# Designing a minibinder against RsfS

The target is the bacterial ribosomal silencing factor RsfS, which keeps the large and small ribosomal subunits from joining. The site spans several strands, neighboring loops and a helical stretch near the C terminus.

Target sequence: MEEIKKVVELLDEKKGEDIKIIDVEGISPITDYMIIASAETQKHARTMAENVKVKMKKDLGVNCEHLDGYDNGEWIIMDYFDFLVHIFLKNTREFYDIENLYRDSKEVAIND

Starting binder, a helical protein of 80 residues: MKKEEKIKLRRKAYKVLDEFYKTEDFDEEDIKYIEDAKTKMLMLLDFYYQDDESYEEFKKKLSSKELKIAEKYVDYVLEQ

Computed backbone of the complex, before any changes:
């Protein structure tokens, strides 16, 4: 949870919108959590991704396993093995609607 | 699925993902898609294990070419 909370802070630091955490432990074999955020533009999405990647490494020593879709910028996925970070353009998020495809997932509260 | 089995599957899926382009005769555009959309291929595998409805729904959102490549990835992981 420390790593997930840090990612949320870093997304918010760059004005990521509609940040949501879903718990997929019981339903996904490939990961345990998904952090999902919206960006206004492809450049905004890339800026958010870069902030997460650089500062997760700098502040926590945590490396990203795979970084998909960065050049395109419509759907950037940062793979931290135990969790995925999804940075979508707003329209792309609505189209894929992956949050509803994980039917039995539970939203995790971001608060403390 | 047991936690140890889940972790084994996840590690296998990642290993295959990094080497998948070597398993078939892919053209240059196919290889570019594979490199740019690794997680979409992983997610199709993920929905395969979840239920038929989510699997079919995600497939509908992929182009014909994307789907063809991603399904081959899933099949290859399952055969290993």
């Amino acid at each position: 949870m420390e790593e997930i909370k840090k990612v949320v802070e870093l997304l918010d630091e760059k004005k990521g919108e509609d940040i949501k955490i879903i718990d997929v432990e019981g339903i996904s074999p490939i990961t345990d959590y998904m952090i999902i955020a919206s960006a206004e533009t492809q450049k905004h999405a890339r800026t958010m991704a870069e902030n997460v990647k650089v500062k997760m490494k700098k502040d926590l020593g945590v490396n990203c396993e795979h970084l998909d879709g960065y050049d395109n910028g419509e759907w950037i996925i940062m793979d931290y093995f135990d969790f995925l970070v999804h940075i979508f353009l707003k329209n792309t998020r609505e189209f894929y609607d992956i949050e509803n495809l994980y039917r039995d997932s539970k939203e995790v509260a971001i608060n403390d | 699925m047991k936690k140890e089995e889940k972790i084994k599957l996840r590690r296998k899926a990642y290993k295959v993902l990094d080497e998948f382009y070597k398993t078939e005769d892919f053209d240059e555009e196919d290889i570019k898609y594979i490199e740019d959309a690794k997680t979409k291929m992983l997610m199709l595998l993920d929905f395969y294990y979840q239920d038929d409805e989510s699997y079919e729904e995600f497939k509908k959102k992929l182009s014909s070419k994307e789907l063809k490549i991603a399904e081959k990835y899933v099949d290859y992981v399952l055969e290993q």

All structures here are models, and every effect on binding is a prediction drawn from them, not a measurement. Each candidate adds mutations to the best design so far and is compared with it, and only favored candidates are carried forward. Mutations always belong to the binder; target residues are identified as such.

## R10Y/A37S/L42A/M43F

Problem: Binder R10 hydrogen-bonds to the backbone of target P29 and I30 and forms salt bridges with target D32 and D82. A37 grazes target D68, L42 grazes target I30, and M43 rests on target W75, H86, I98 and Y102. What happens when all four change?

Solution: The calculation strongly disfavors this candidate. No reliable pose emerges, so its contacts cannot be read. Lost charge at position 10 and crowding at 43 are possible causes.

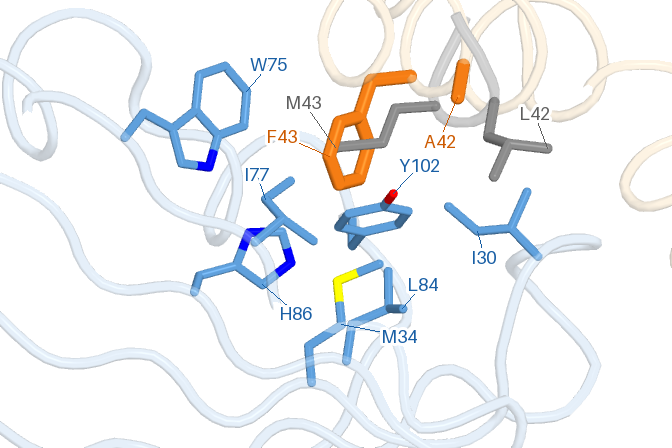
M43F and L42A near target I30, W75, I77, H86 and Y102, with old side chains gray, new ones orange and target residues blue. Each close-up shows one of several predicted models, with close polar atoms joined by dashes; the text follows the consensus of the predictions, so the two can differ.

## Y14M/K38S

Problem: Y14 lies against target H66 and D79, hydrogen-bonding to the latter, while the backbone of K38 bonds to target D68. How do methionine and serine compare?

Solution: They are disfavored. S38 hydrogen-bonds to target D68, but M14 keeps only target H66, and R10 trades its acidic partners for target D79. Losing tyrosine's ring and hydroxyl may contribute.

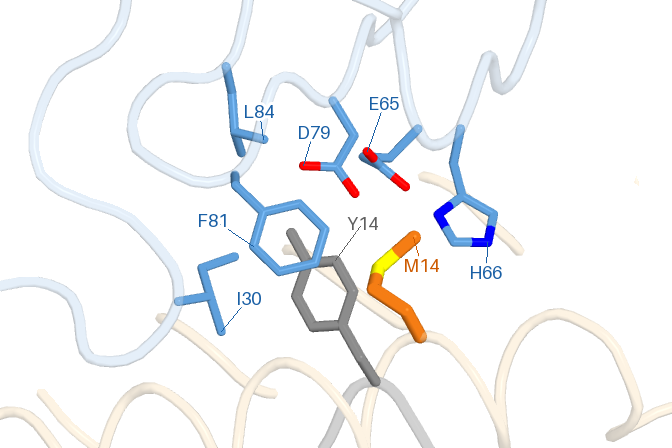
Y14M beside target H66, D79 and F81.

## E35Y/M43I/D46E/F47L

Problem: E35 skims target D68, and M43 sits among target W75, H86, I98 and Y102. D46 hydrogen-bonds to target S28 and Y102, and F47 covers target L101 and Y102. What does reshaping this face of helix 2 do?

Solution: The result is heavily disfavored. E46 keeps the hydrogen bonds, but Y35 finds no steady partner, and I43 and L47 only brush the target. Thinner hydrophobic packing is a likely cost.

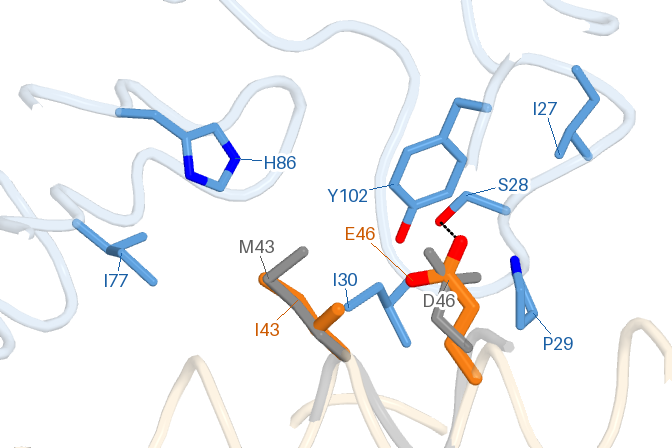
D46E and M43I among target S28, P29, I30, I77, H86 and Y102.

## R10L/L42K

Problem: R10 pairs with target D32 and D82, whereas L42 hardly reaches target I30. Can the positive charge move from one position to the other?

Solution: The move is disfavored by the calculation. K42 forms salt bridges with target D68 and D79, and L10 rests on target I30 and F81. The new pairings apparently do not repay the polar contacts lost at position 10.

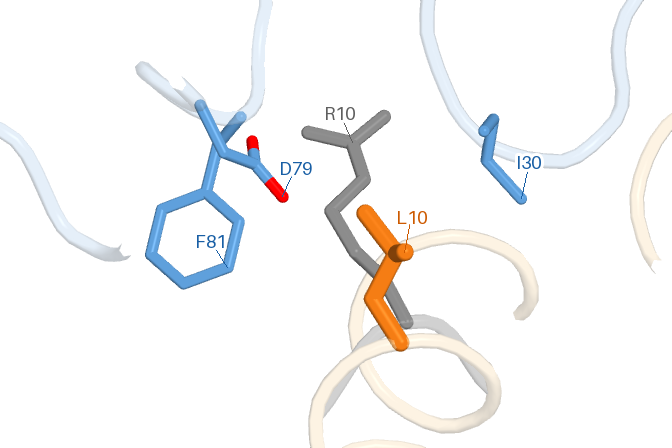
R10L near target I30, D79 and F81, with the old binder laid onto the new pose.

## R10K/S54A

Problem: R10 bonds to the target backbone at P29 and I30 and to the acids D32 and D82, while S54 lightly touches target L101. What follows from lysine and alanine?

Solution: The calculation favors the pair, making this the best design so far. K10 hydrogen-bonds to the backbone of target I30 and F81 and forms a salt bridge with target D79; A54 remains marginal. Lysine's compact charged tip may suit this niche, though the mutations are not tested separately.

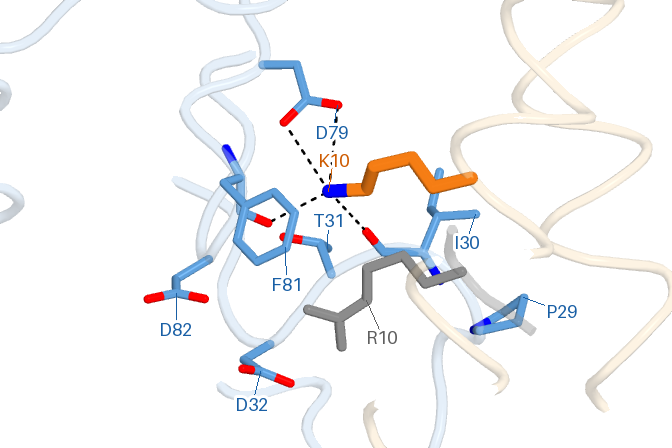
R10K among target I30, D32, D79, F81 and D82.

## T39P/D46E/E57R/F58L

Problem: T39 contacts target D68, W75 and I77, and D46 bonds to target S28 and Y102. E57 leans on target L101, and F58 on target W75, Y96 and L101. How does replacing all four fare?

Solution: This combination is disfavored. P39 packs against target G69, W75 and I77, and E46 retains the hydrogen bonds. However, R57 and L58 both let go of target L101, and L58 also leaves target W75, which may explain the decline.

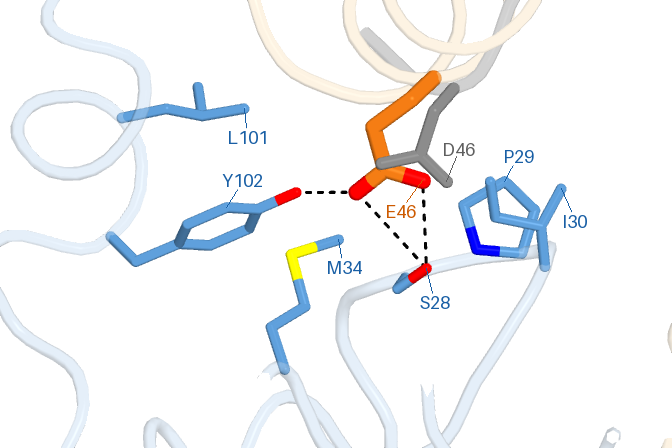
D46E beside target S28, P29, I30 and Y102.

## Y14G/L17R/A54R/F58I

Problem: Y14 engages target H66 and D79, and F58 spans target W75, Y96 and L101. L17 just reaches target H66 and D68, and A54 target L101 and R103. What if the aromatics shrink and the other two become arginine?

Solution: The candidate is strongly disfavored, and the pose shifts. R54 gains a salt bridge with target D104 but sits near the like-charged target R103. G14 and R17 hold no steady contact, and I58 keeps only target L101. Removing both rings probably outweighs any gain.

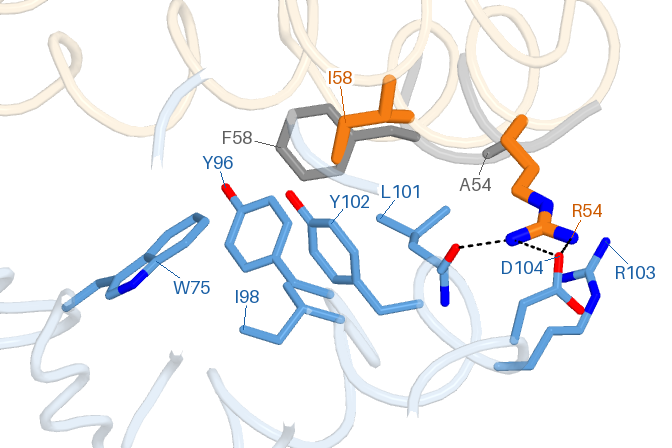
A54R and F58I near target W75, Y96, L101, R103 and D104.

## K38D/F58W

Problem: K38 has only a glancing contact with target D68, and F58 lies on target W75, Y96 and L101. What do a reversed charge and a larger ring bring?

Solution: The calculation disfavors them by a wide margin. W58 adds target I98, but D38, despite a backbone hydrogen bond, puts negative charge beside target D68. Repulsion or tryptophan's bulk could be responsible.

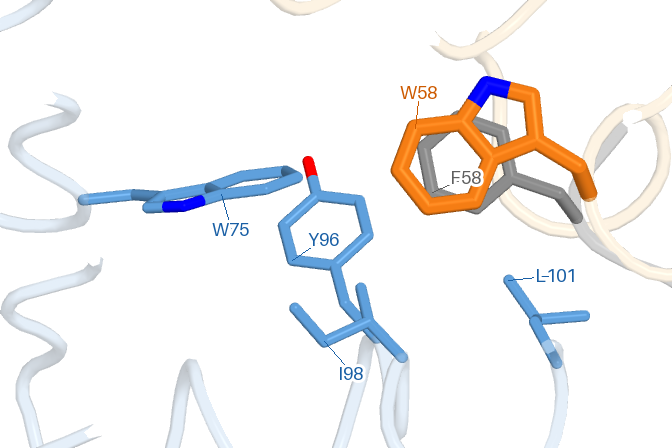
F58W against target W75, Y96, I98 and L101.

## K10R/D46E

Problem: K10 pairs with target D79 and bonds to the backbone of target I30 and F81; D46 bonds to target S28 and Y102. Do longer side chains of the same charge matter?

Solution: They do, and are strongly disfavored. Those polar contacts all survive, while binder D18 loses its hydrogen bond to target H66 and binder L42 leaves target I30. The extra length may unsettle the fit, but the contacts do not explain so large a change.

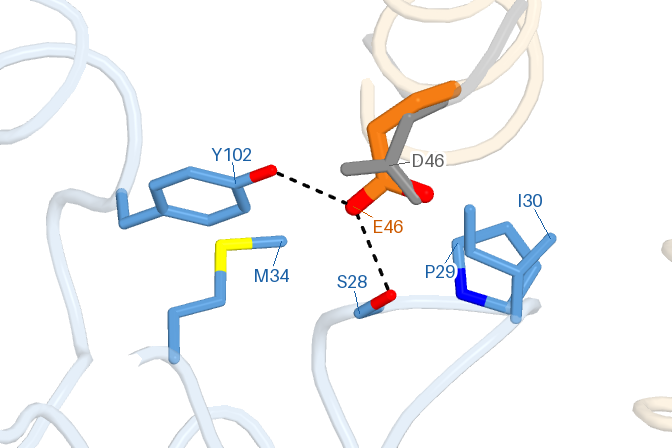
D46E near target S28, P29, I30 and Y102.

## K10N/K40V/F47L/K61E

Problem: K10 pairs with target D79, K40 touches target Y96, and F47 covers target I98, L101 and Y102. K61 bonds to the backbone of target F95 and Y96. What comes of replacing these lysines and the ring?

Solution: The set is sharply disfavored, and no dependable pose is found. Stripping positive charge from a binder facing several acids is a plausible cause, as is the smaller side chain at 47.

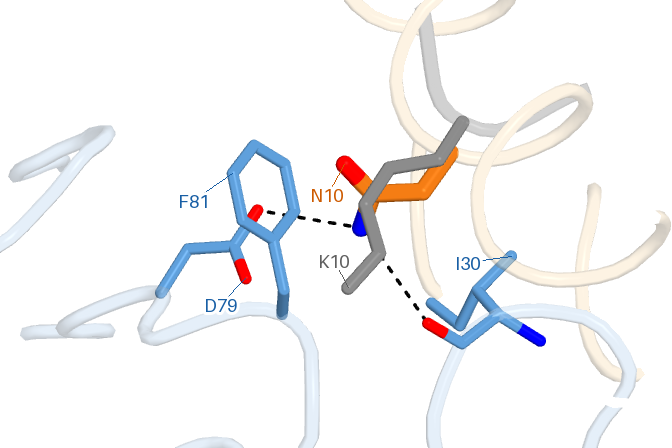
K10N near target I30, D79 and F81.

## Q50L/A54H

Problem: Q50 contacts target I27 and Y102, while A54 scarcely meets target L101 and R103. How do leucine and histidine fit?

Solution: The calculation comes out strongly against them. H54 bonds to the backbone of target L101 and presses on target R103, but L50 loses target Y102 and binder F47 loses target I98. As with arginine earlier, bulk at 54 may displace its neighbors.

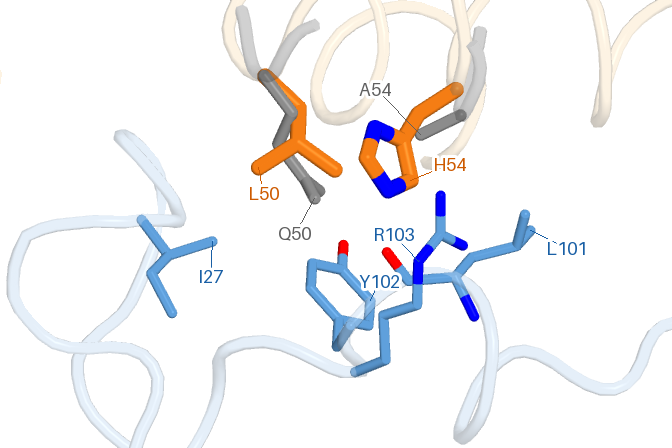
Q50L and A54H beside target I27, L101, Y102 and R103.

## K10E/F58M

Problem: K10 forms a salt bridge with target D79, and F58 rests on target W75, Y96 and L101. What happens with an acid and a flexible hydrophobic chain?

Solution: The pair is heavily disfavored. M58 keeps the same partners, whereas E10 loses the backbone bonds and faces target D79 with like charge. That reversal is the likelier cause.

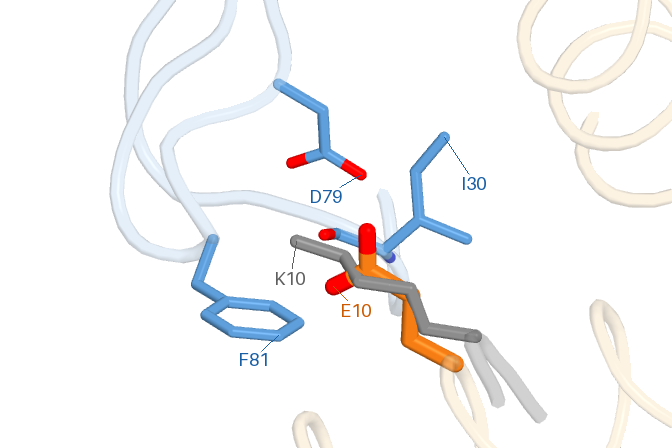
K10E facing target I30, D79 and F81.

## D30E/T39P/Y49V/Q50M

Problem: Binder D30 has no lasting target contact, and T39 touches target D68, W75 and I77. Y49 lies on target P29, and Q50 on target I27 and Y102. How does this set compare?

Solution: It is favored by the calculation and becomes the best design so far. P39 adds target G69, M50 adds target P29, V49 retains target P29, and E30 stays unengaged. Binder K40 gains a hydrogen bond to target Y96, and D46 one to the backbone of target I30. Snugger nonpolar packing may help, but T39P also appears in a disfavored candidate, and no mutation earns the credit alone.

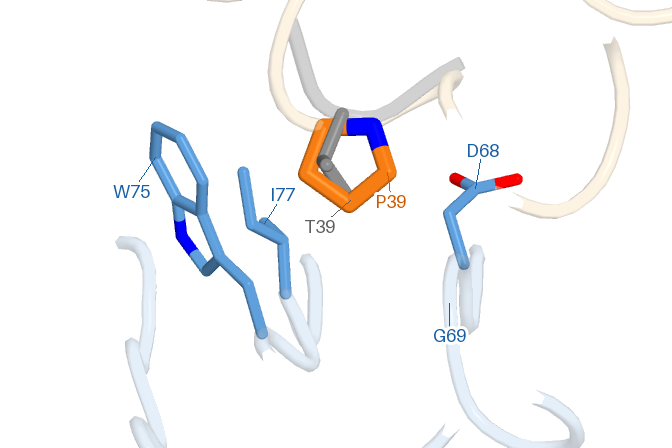
T39P against target D68, G69, W75 and I77.

## D46A/M50Q

Problem: D46 hydrogen-bonds to target S28, Y102 and the I30 backbone, and M50 spans target I27, P29 and Y102. What do alanine and a return to glutamine do?

Solution: The calculation disfavors the exchange. A46 still touches target P29 and I30 but loses the hydrogen bonds. Q50 bonds to target Y102 yet leaves target P29, which seems inadequate compensation.

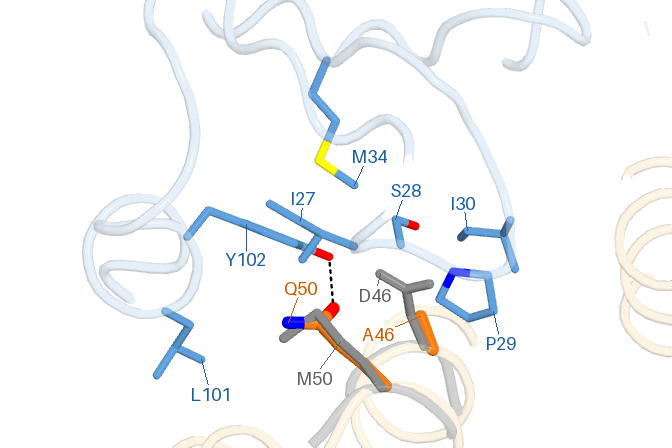
M50Q and D46A near target I27, S28, P29, I30 and Y102.

## K6T/K40R

Problem: K6 bonds to the backbone of target S28 and T31 and pairs with target D32. K40 lies on target W75 and bonds to target Y96. Can threonine and arginine stand in?

Solution: This candidate is strongly disfavored. R40 preserves its predecessor's contacts, while T6 bonds to the backbone of target P29 instead and loses the salt bridge. Position 6 probably needs lysine's reach and charge.

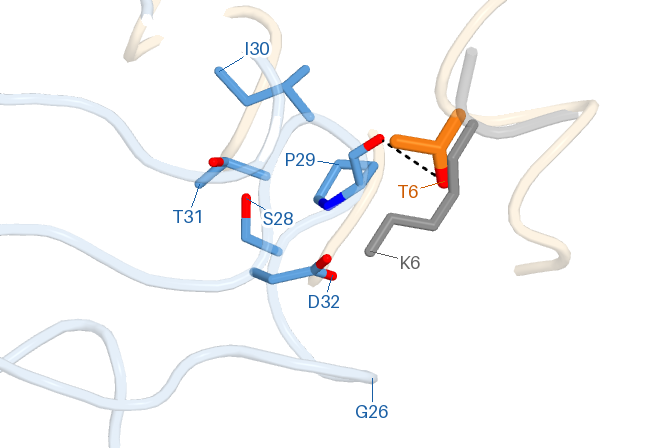
K6T beside target S28, P29, I30, T31 and D32.

## M43Q/D46S

Problem: M43 nestles against target W75, I77 and H86, and D46 bonds to target S28, Y102 and the I30 backbone. What is the effect of neutral polar replacements?

Solution: They are disfavored by a large margin. Q43 bonds to target Y102 but gives up target I77 and H86; S46 loses the backbone bond while keeping the others. An amide likely suits this largely nonpolar patch poorly.

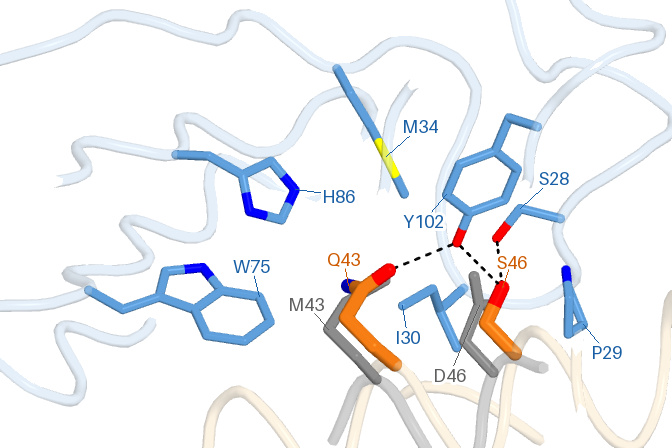
M43Q and D46S among target S28, I30, W75, H86 and Y102.

## Y14F/K38M/F47I/K61Y

Problem: Y14 contacts target H66 and D79, K38 target D68, and F47 target I98, L101 and Y102. K61 bonds to the backbone of target F95 and Y96. How does a less polar set perform?

Solution: The calculation strongly disfavors it. F14 and M38 keep their partners, but I47 retains only target L101, and Y61 packs without hydrogen-bonding. The losses at 47 and 61 offer a likely explanation.

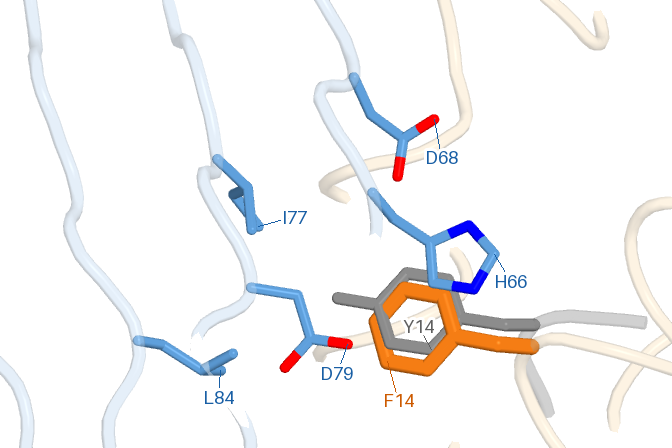
Y14F near target H66, D68 and D79.

## D27T/E53L

Problem: Binder D27 sits in a loop without a steady target partner, and E53 forms a salt bridge with target R103. What happens when both acids go?

Solution: The change is favored, giving a new best design so far. T27 remains unengaged, and L53 packs against target R103. Leucine may suit the nonpolar stem of that arginine, which binder D51 still pairs with; less negative charge overall could also help.

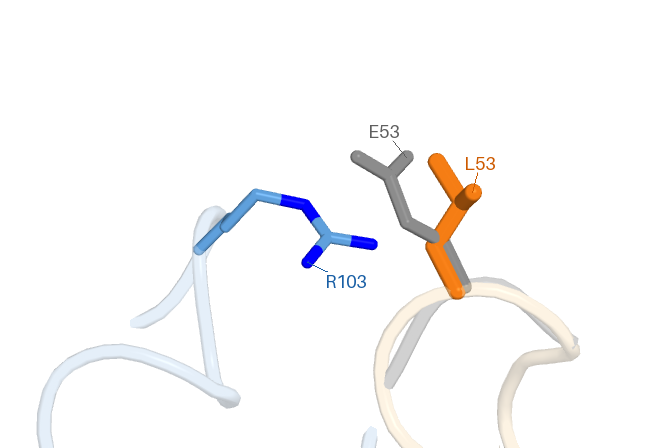
E53L beside target R103.

## L17F/L53M

Problem: L17 grazes target D68, and L53 rests on target R103. How do other hydrophobic shapes compare?

Solution: They are heavily disfavored by the calculation. F17 gains nothing, and M53 only skims target R103. Binder D51 loses its salt bridge to that arginine and D18 its bond to target H66, suggesting that both neighborhoods are disturbed.

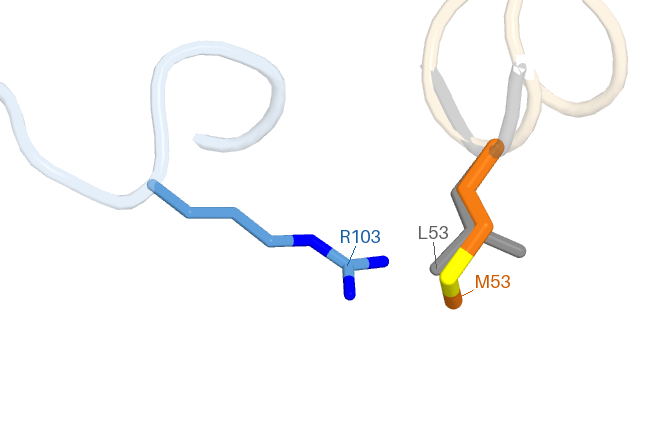
L53M beside target R103.

## What the predictions favor

The best design overall carries R10K/D27T/D30E/T39P/Y49V/Q50M/E53L/S54A. The calculation favors it far above the start and models its interface with confidence.

Final sequence: MKKEEKIKLKRKAYKVLDEFYKTEDFTEEEIKYIEDAKPKMLMLLDFYVMDDLAYEEFKKKLSSKELKIAEKYVDYVLEQ

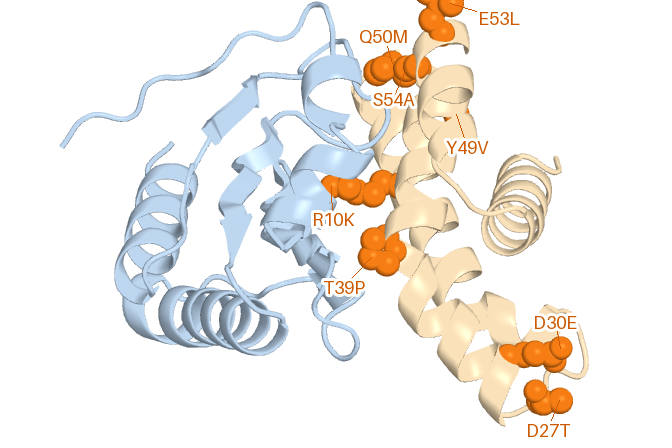
The final complex, with the target pale blue, the binder pale orange and side chains that differ from the start as orange spheres.

Because mutations come in groups, preferences at single positions are inferences. On helix 1, the predictions favor lysines at 6 and 10, meeting target D32, D79 and nearby backbone, with Y14 against target H66.

Across the middle, they favor nonpolar packing: P39 and M43 on target W75 and I77, and phenylalanines at 47 and 58 around target I98 and L101. A short acid at 46 bonds to target S28 and Y102. At the edges, V49 and M50 cover target P29 and I27, L53 lies on target R103, position 54 stays small, and K61 bonds to the backbone of target F95 and Y96.

The predictions argue against acids at 10 or 38 facing target aspartates, against lengthening D46, against bulk at 54, and against polar or smaller replacements in the hydrophobic center.